# Mutating a minibinder against an XRE-family regulator

The target is a putative XRE-family transcriptional regulator from Micrococcales, or possibly one domain of it.

Target sequence: MAQFWQVTYTWRLREVMAANGMYATSDIIGHLAEHGITMSTSQAHRLVTGTPDRLNLTVLAALCHILGVTTDELIDTNTHLVGVKPRAIGDTERHPRRARNGPVIRPVRAVITPPPGADDQ

The starting binder has 88 residues and meets the target with two helices.

Starting sequence: SEELRRDLEAVEEYARALLRNVFANFEDDLLSAYERYEREIREGEDPEEARRRLERALEQAVRDFFEALEMSRGQVRERLEEVRERHQ

Predicted structure:
Amino acid sequence: MAQFWQVTYTWRLREVMAANGMYATSDIIGHLAEHGITMSTSQAHRLVTGTPDRLNLTVLAALCHILGVTTDELIDTNTHLVGVKPRAIGDTERHPRRARNGPVIRPVRAVITPPPGADDQ
Amino acid sequence: SEELRRDLEAVEEYARALLRNVFANFEDDLLSAYERYEREIREGEDPEEARRRLERALEQAVRDFFEALEMSRGQVRERLEEVRERHQ
């Protein structure tokens, strides 16, 4: 793989719940029901203990309201460039054989790889 | 009674929200199960283990769907009882 921007994220629901006195994964179920969202105990467990690959925005909004936090307090994002080393890394190499656009060439074919998910995914 | 009508309409809206989210969560569970399976195959996991994990995830998704539906029925019932008590 040549060069791509890798995006990862950390799902912080469990620690935010703990900061709100909610220590069992099931503690969120009643609060979600008050917001029009029913989840089974298994769904809630996966939501709290794992890292969801998919999340309904309504659920995200409800969690923010329930826990008194903003979206970035629940989803901590990180982005970094992965792949081929920068072309101008040696004191002798100034111009790689591919086009230069300043210090780093950014390929258009970025691949996003989330961390392992909630139900082991 | 206008207040009764407003209360019943609020319960109806709540029931619609619950149902909408039950189906959305079920769809997410199914899609997540298939996406995990595809990734495991791509990454060279044992195909039989990947298949068994997929089958368990699909079975769990169905159980979760019906459990969430039953919980939704309970929540709506509670709200209707609250309305009944307010208007006795």

The target's site includes helical residues such as Ala33, Gln43 and Arg46, a loop from Gly36 to Ser40, and another from Arg54 to Asn56.

All structures and binding outcomes here are computed, not measured. Each mutant is made from the working design, the best binder so far, and compared with it.

## A24G and A68M

True or false: this mutant is predicted to bind less tightly than the working design.

Result: True, far less tightly, with no reliable pose. In the working design, binder Ala24 (first helix) grazes target Asn56, and the backbone of Ala68 (second helix) hydrogen-bonds to target Thr38. Glycine may loosen the helix, or methionine may crowd the loop.

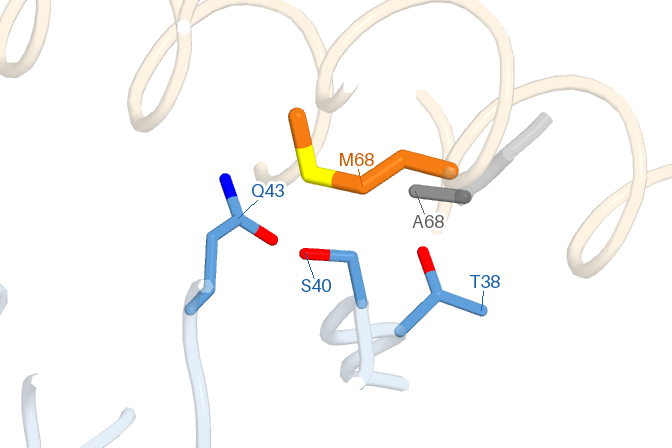
A68M near target Thr38, Ser40 and Gln43, with the old side chain gray, the new orange and target residues blue. Dashes in these pictures mark polar contacts in a single prediction; a bond that most other predictions lack is treated as absent in the text.

## L18Y and E67S

True or false: these mutations would boost predicted affinity.

Result: False; it plummets, and the pose becomes uncertain. Binder Leu18 ordinarily rests on target Gly36 and Ile37, while Glu67 lies against target Ser40 and hydrogen-bonds to the Thr41 backbone. Tyrosine could be too bulky, or serine too short.

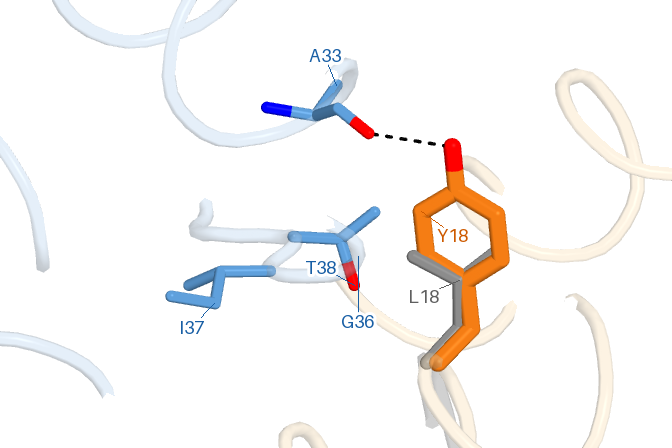
L18Y near target Ala33, Gly36, Ile37 and Thr38.

## D64L

Would you kindly say whether this mutant is a predicted gain or loss for binding?

Result: Seemingly a large loss, with no dependable pose. Binder Asp64, on the second helix, hydrogen-bonds to target Ser40, sits against Gln43 and forms a salt bridge with Arg46. Leucine's hydrocarbon side chain can make neither polar bond, a likely reason.

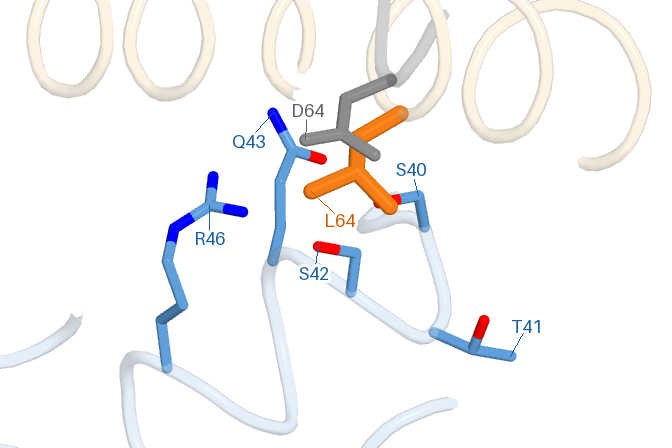
D64L laid onto the earlier pose, near target Ser40, Gln43 and Arg46.

## S32E

What is your verdict on S32E: a help, a hindrance or neither for modelled binding?

Result: Neither, really. Binder Ser32, on the first helix, only brushes target Arg54. Glutamate brings a negative charge near the similarly charged target Asp53, at no apparent net cost.

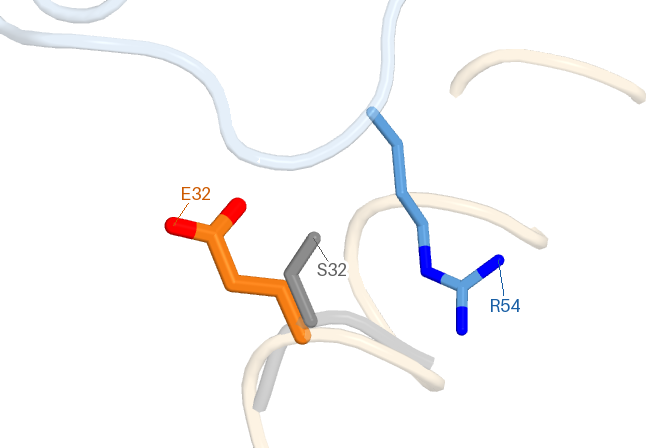
S32E near target Arg54.

## R36Q and D64R

True or false: this mutant is expected to bind less tightly than the working design.

Result: True, by a wide margin, and no convincing pose emerges. Binder Arg36 has no steady target contact to lose. Replacing binder Asp64 with a positive residue facing target Arg46 is the likelier cause, though the pair leaves this unproven.

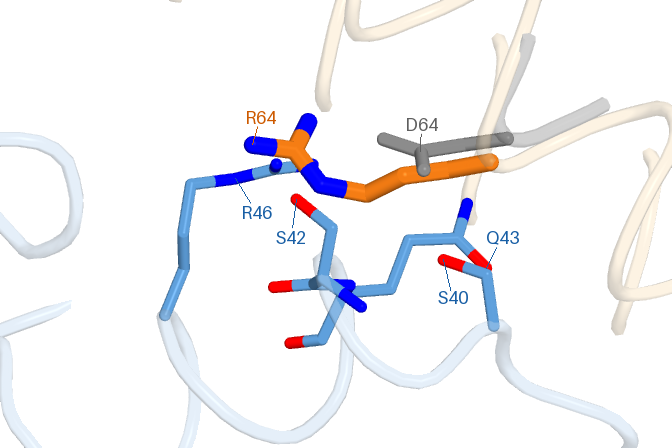
D64R laid onto the earlier pose, near target Ser40, Gln43 and Arg46.

## D28Y

True or false: D28Y would raise computed affinity.

Result: False; it goes down. Binder Asp28, on the first helix, hydrogen-bonds to target Asn56. Tyrosine instead lies against target Arg54 and bonds to its backbone. Despite these new contacts, the large ring may suit this loop poorly.

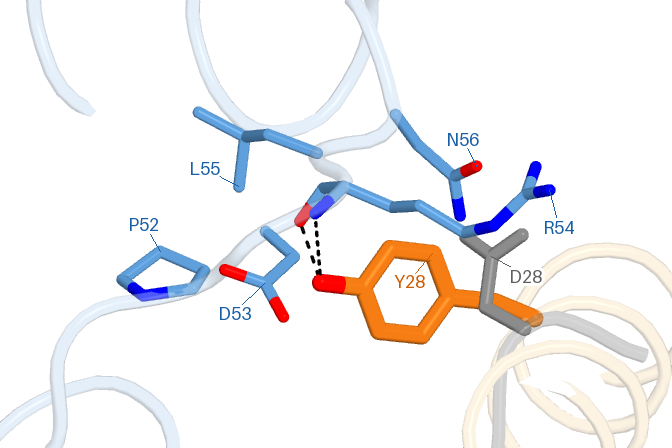
D28Y near target Arg54, Leu55 and Asn56.

## L18I

In your view, is this mutant a gain or a loss for predicted binding?

Result: Seemingly a loss. Binder Leu18, on the first helix, covers target Gly36 and Ile37; isoleucine keeps Gly36 but trades Ile37 for Thr38. The two side chains are equal in size, so shape probably matters here.

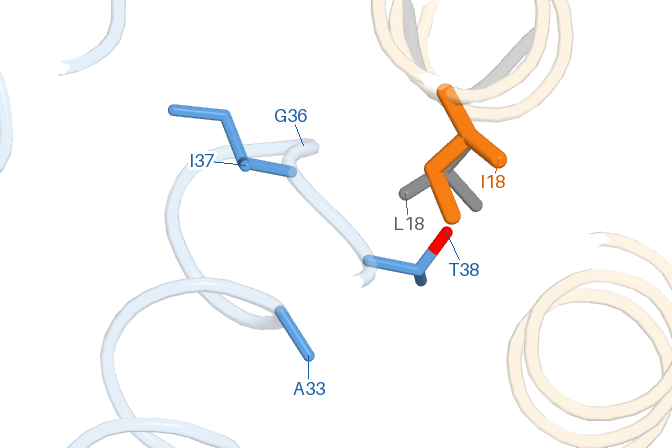
L18I near target Gly36, Ile37 and Thr38.

## D64N

Could you give your verdict on D64N: help, hindrance or neither for computed binding?

Result: A hindrance. Like binder Asp64, asparagine hydrogen-bonds to target Ser40 and touches Gln43, but the salt bridge with Arg46 disappears. Leucine's heavier penalty suggests that both charge and hydrogen bonding contribute.

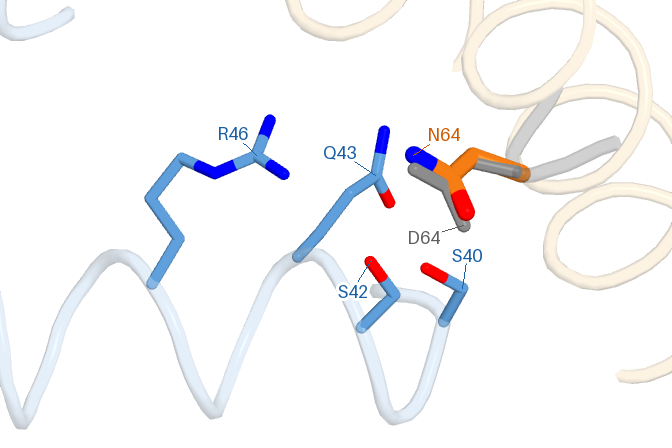
D64N near target Ser40, Gln43 and Arg46.

## Q60L and R79F

True or false: this mutant's modelled binding is weaker than the working design's.

Result: True, much weaker. On the binder's second helix, Gln60 skims target Ser42 and Arg46, and Arg79 skims target Glu34. Leucine keeps only the Ser42 touch, phenylalanine finds no steady partner, and binder Leu18 gains contact with target Thr38. Such small shifts do not explain the drop.

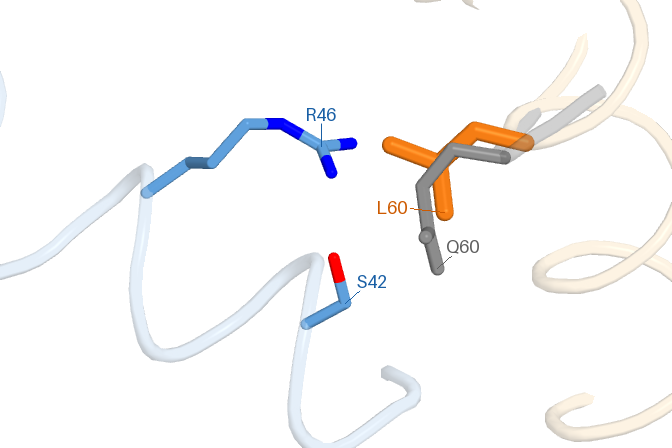
Q60L near target Ser42 and Arg46.

## Y14F and Q60W

True or false: these mutations would improve predicted affinity.

Result: False; it falls steeply, leaving no trustworthy pose. Binder Tyr14, on the first helix, touches target Gly36 and hydrogen-bonds to the Ala33 backbone. Phenylalanine lacks tyrosine's hydroxyl, while tryptophan adds bulk at binder position 60, near target Ser42 and Arg46. Either could be responsible.

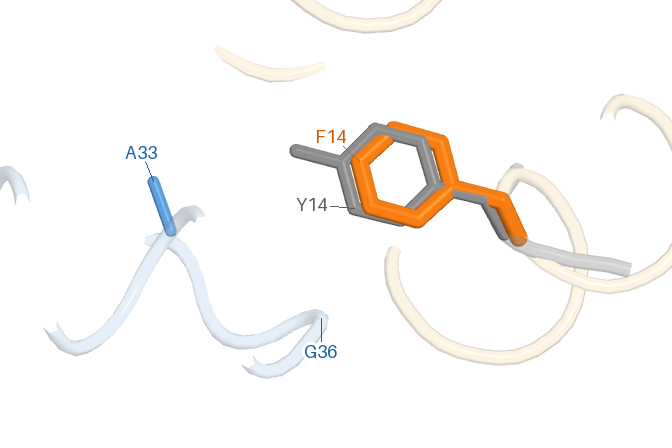
Y14F near target Ala33 and Gly36.

## R36Y

Would you call this mutant a gain or a loss for expected binding?

Result: Seemingly a wash. Neither arginine nor tyrosine at binder position 36, on the first helix, keeps a steady hold on the target, which probably explains the tolerance.

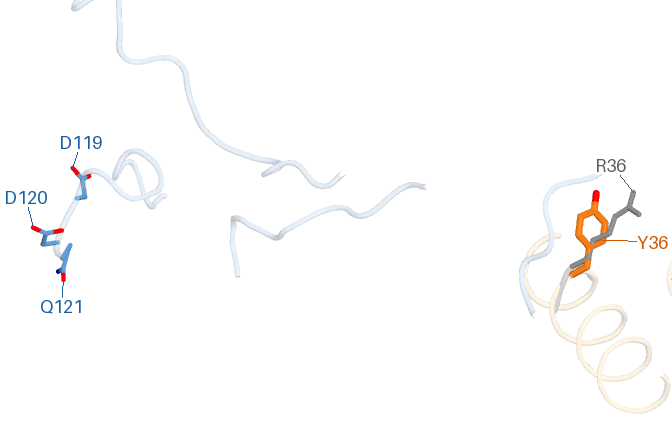
R36Y with target Asp119, Asp120 and Gln121.

## E35D and Q75Y

Your verdict, please: do these mutations help predicted binding, hinder it or neither?

Result: They help, and this mutant becomes the working design. At binder position 35, the shorter aspartate preserves the salt bridge with target Arg54. At 75, on the second helix, tyrosine rests on target Ala33 as glutamine does, perhaps covering its methyl group better.

Binder Asn25 also gains a hydrogen bond to the target's Thr38 backbone, while binder Ala68 exchanges its bond to Thr38 for packing. Neither mutation can take sole credit.

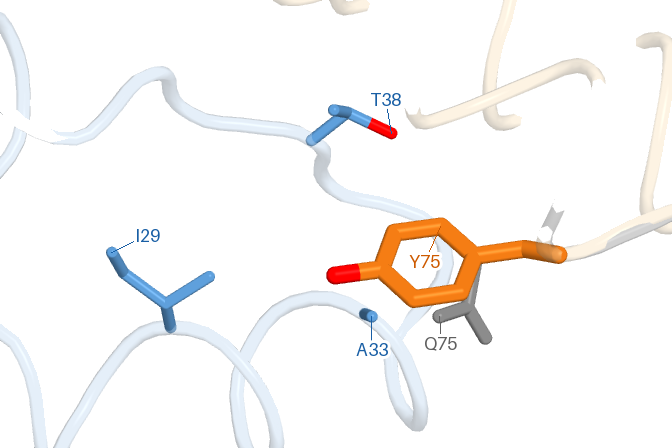
Q75Y near target Ile29, Ala33 and Thr38.

## D35E and Y75D

True or false: this mutant is predicted to hold the target less tightly than the working design.

Result: True. Binder position 35 pairs with target Arg54 as either acid, but aspartate at 75 only grazes target Ala33 and Thr38. Losing tyrosine's packing on Ala33 is a plausible cause, though it is not tested alone.

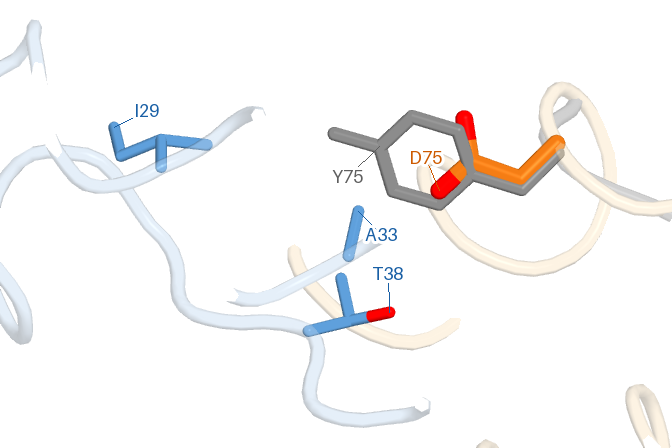
Y75D near target Ile29, Ala33 and Thr38.

## D29S

True or false: D29S would boost modelled affinity.

Result: False; it drops sharply. Binder Asp29, on the first helix, hydrogen-bonds to target Gln43 and pairs with Arg46. Serine, short and uncharged, keeps neither contact. Binder Asn25 also loses its bond to target Thr38, and binder Arg39 its salt bridge with target Asp53, suggesting that Asp29 steadies the wider interface.

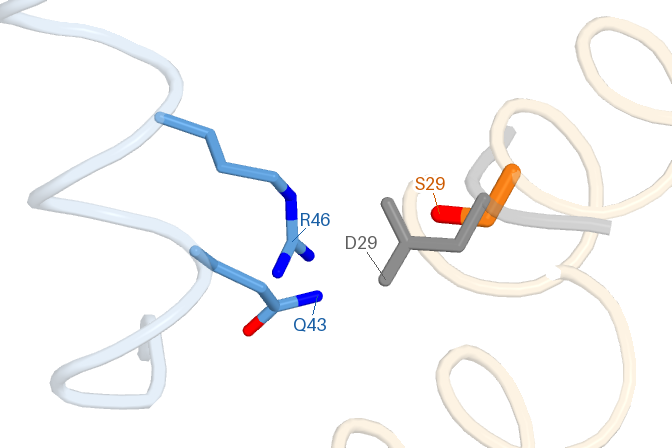
D29S near target Gln43 and Arg46.

## E78R

Would you kindly judge this mutant a gain or a loss for computed binding?

Result: Seemingly neither. Binder position 78, on the second helix, has no lasting target contact with either charge. Binder Ala68 stops packing against target Thr38, without evident cost.

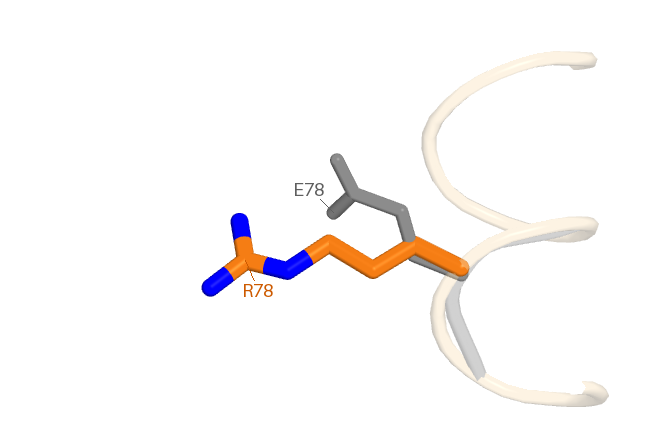
E78R, with no target residue close enough to draw.

## D28N

Could you give your verdict on D28N: help, hindrance or neither for predicted binding?

Result: A help, and the mutation is kept. In the working design, binder Asp28 now only brushes target Arg54 and Asn56; asparagine adds a light touch on Leu55. These contacts do not explain the gain. Since tyrosine is also neutral yet fares worse, compactness may matter alongside charge.

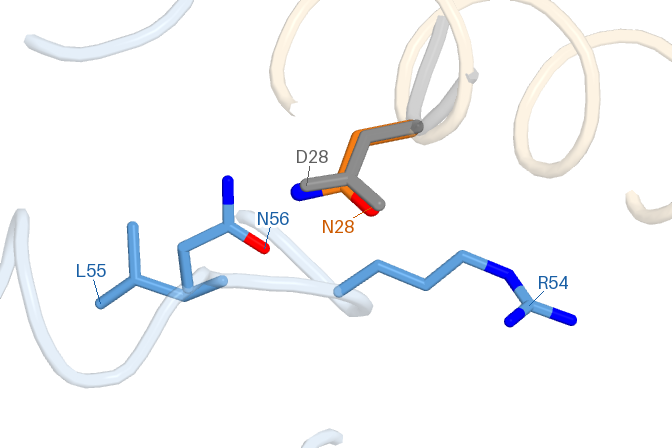
D28N near target Arg54, Leu55 and Asn56.

## The final design

The best design carries D28N, E35D and Q75Y. It is predicted to bind far better than the starting binder, with a confidently modelled interface.

Final sequence: SEELRRDLEAVEEYARALLRNVFANFENDLLSAYDRYEREIREGEDPEEARRRLERALEQAVRDFFEALEMSRGYVRERLEEVRERHQ

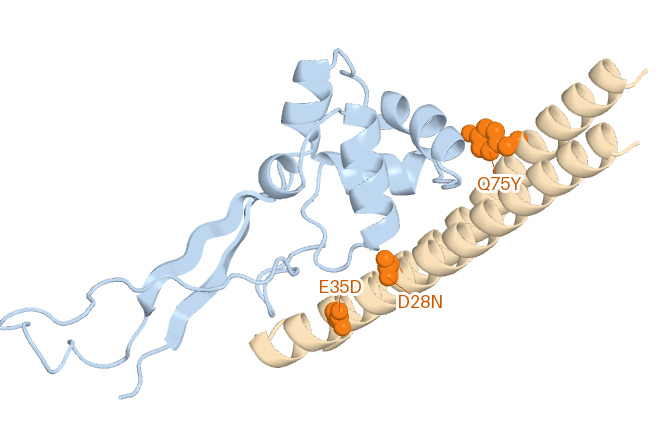
The final complex, with the target pale blue, the binder pale orange and side chains changed from the start as orange spheres.

## What this target wants

The predictions most clearly favor aspartates at binder positions 29 and 64, both facing target Gln43 and Arg46. Removing either charge is costly.

Along the target's Ala33 to Ser40 stretch, they favor leucine over isoleucine at binder position 18 and, more tentatively, tyrosine at 75. Binder Tyr14, Asn21, Asn25 and Ser72 supply hydrogen bonds here, while Glu67, Ala68 and Met71 supply packing, though none is tested alone.

Beside the target's Arg54 loop, they favor a compact, neutral asparagine at binder position 28 and disfavor tyrosine. Binder Leu31 packs against that arginine, and an acid at 35 pairs with it.

Binder positions 32, 36 and 78 tolerate the single mutations tried. Light contact does not guarantee freedom, however: both mutants with a hydrophobic residue at 60 have much weaker predicted binding, although each carries a second mutation.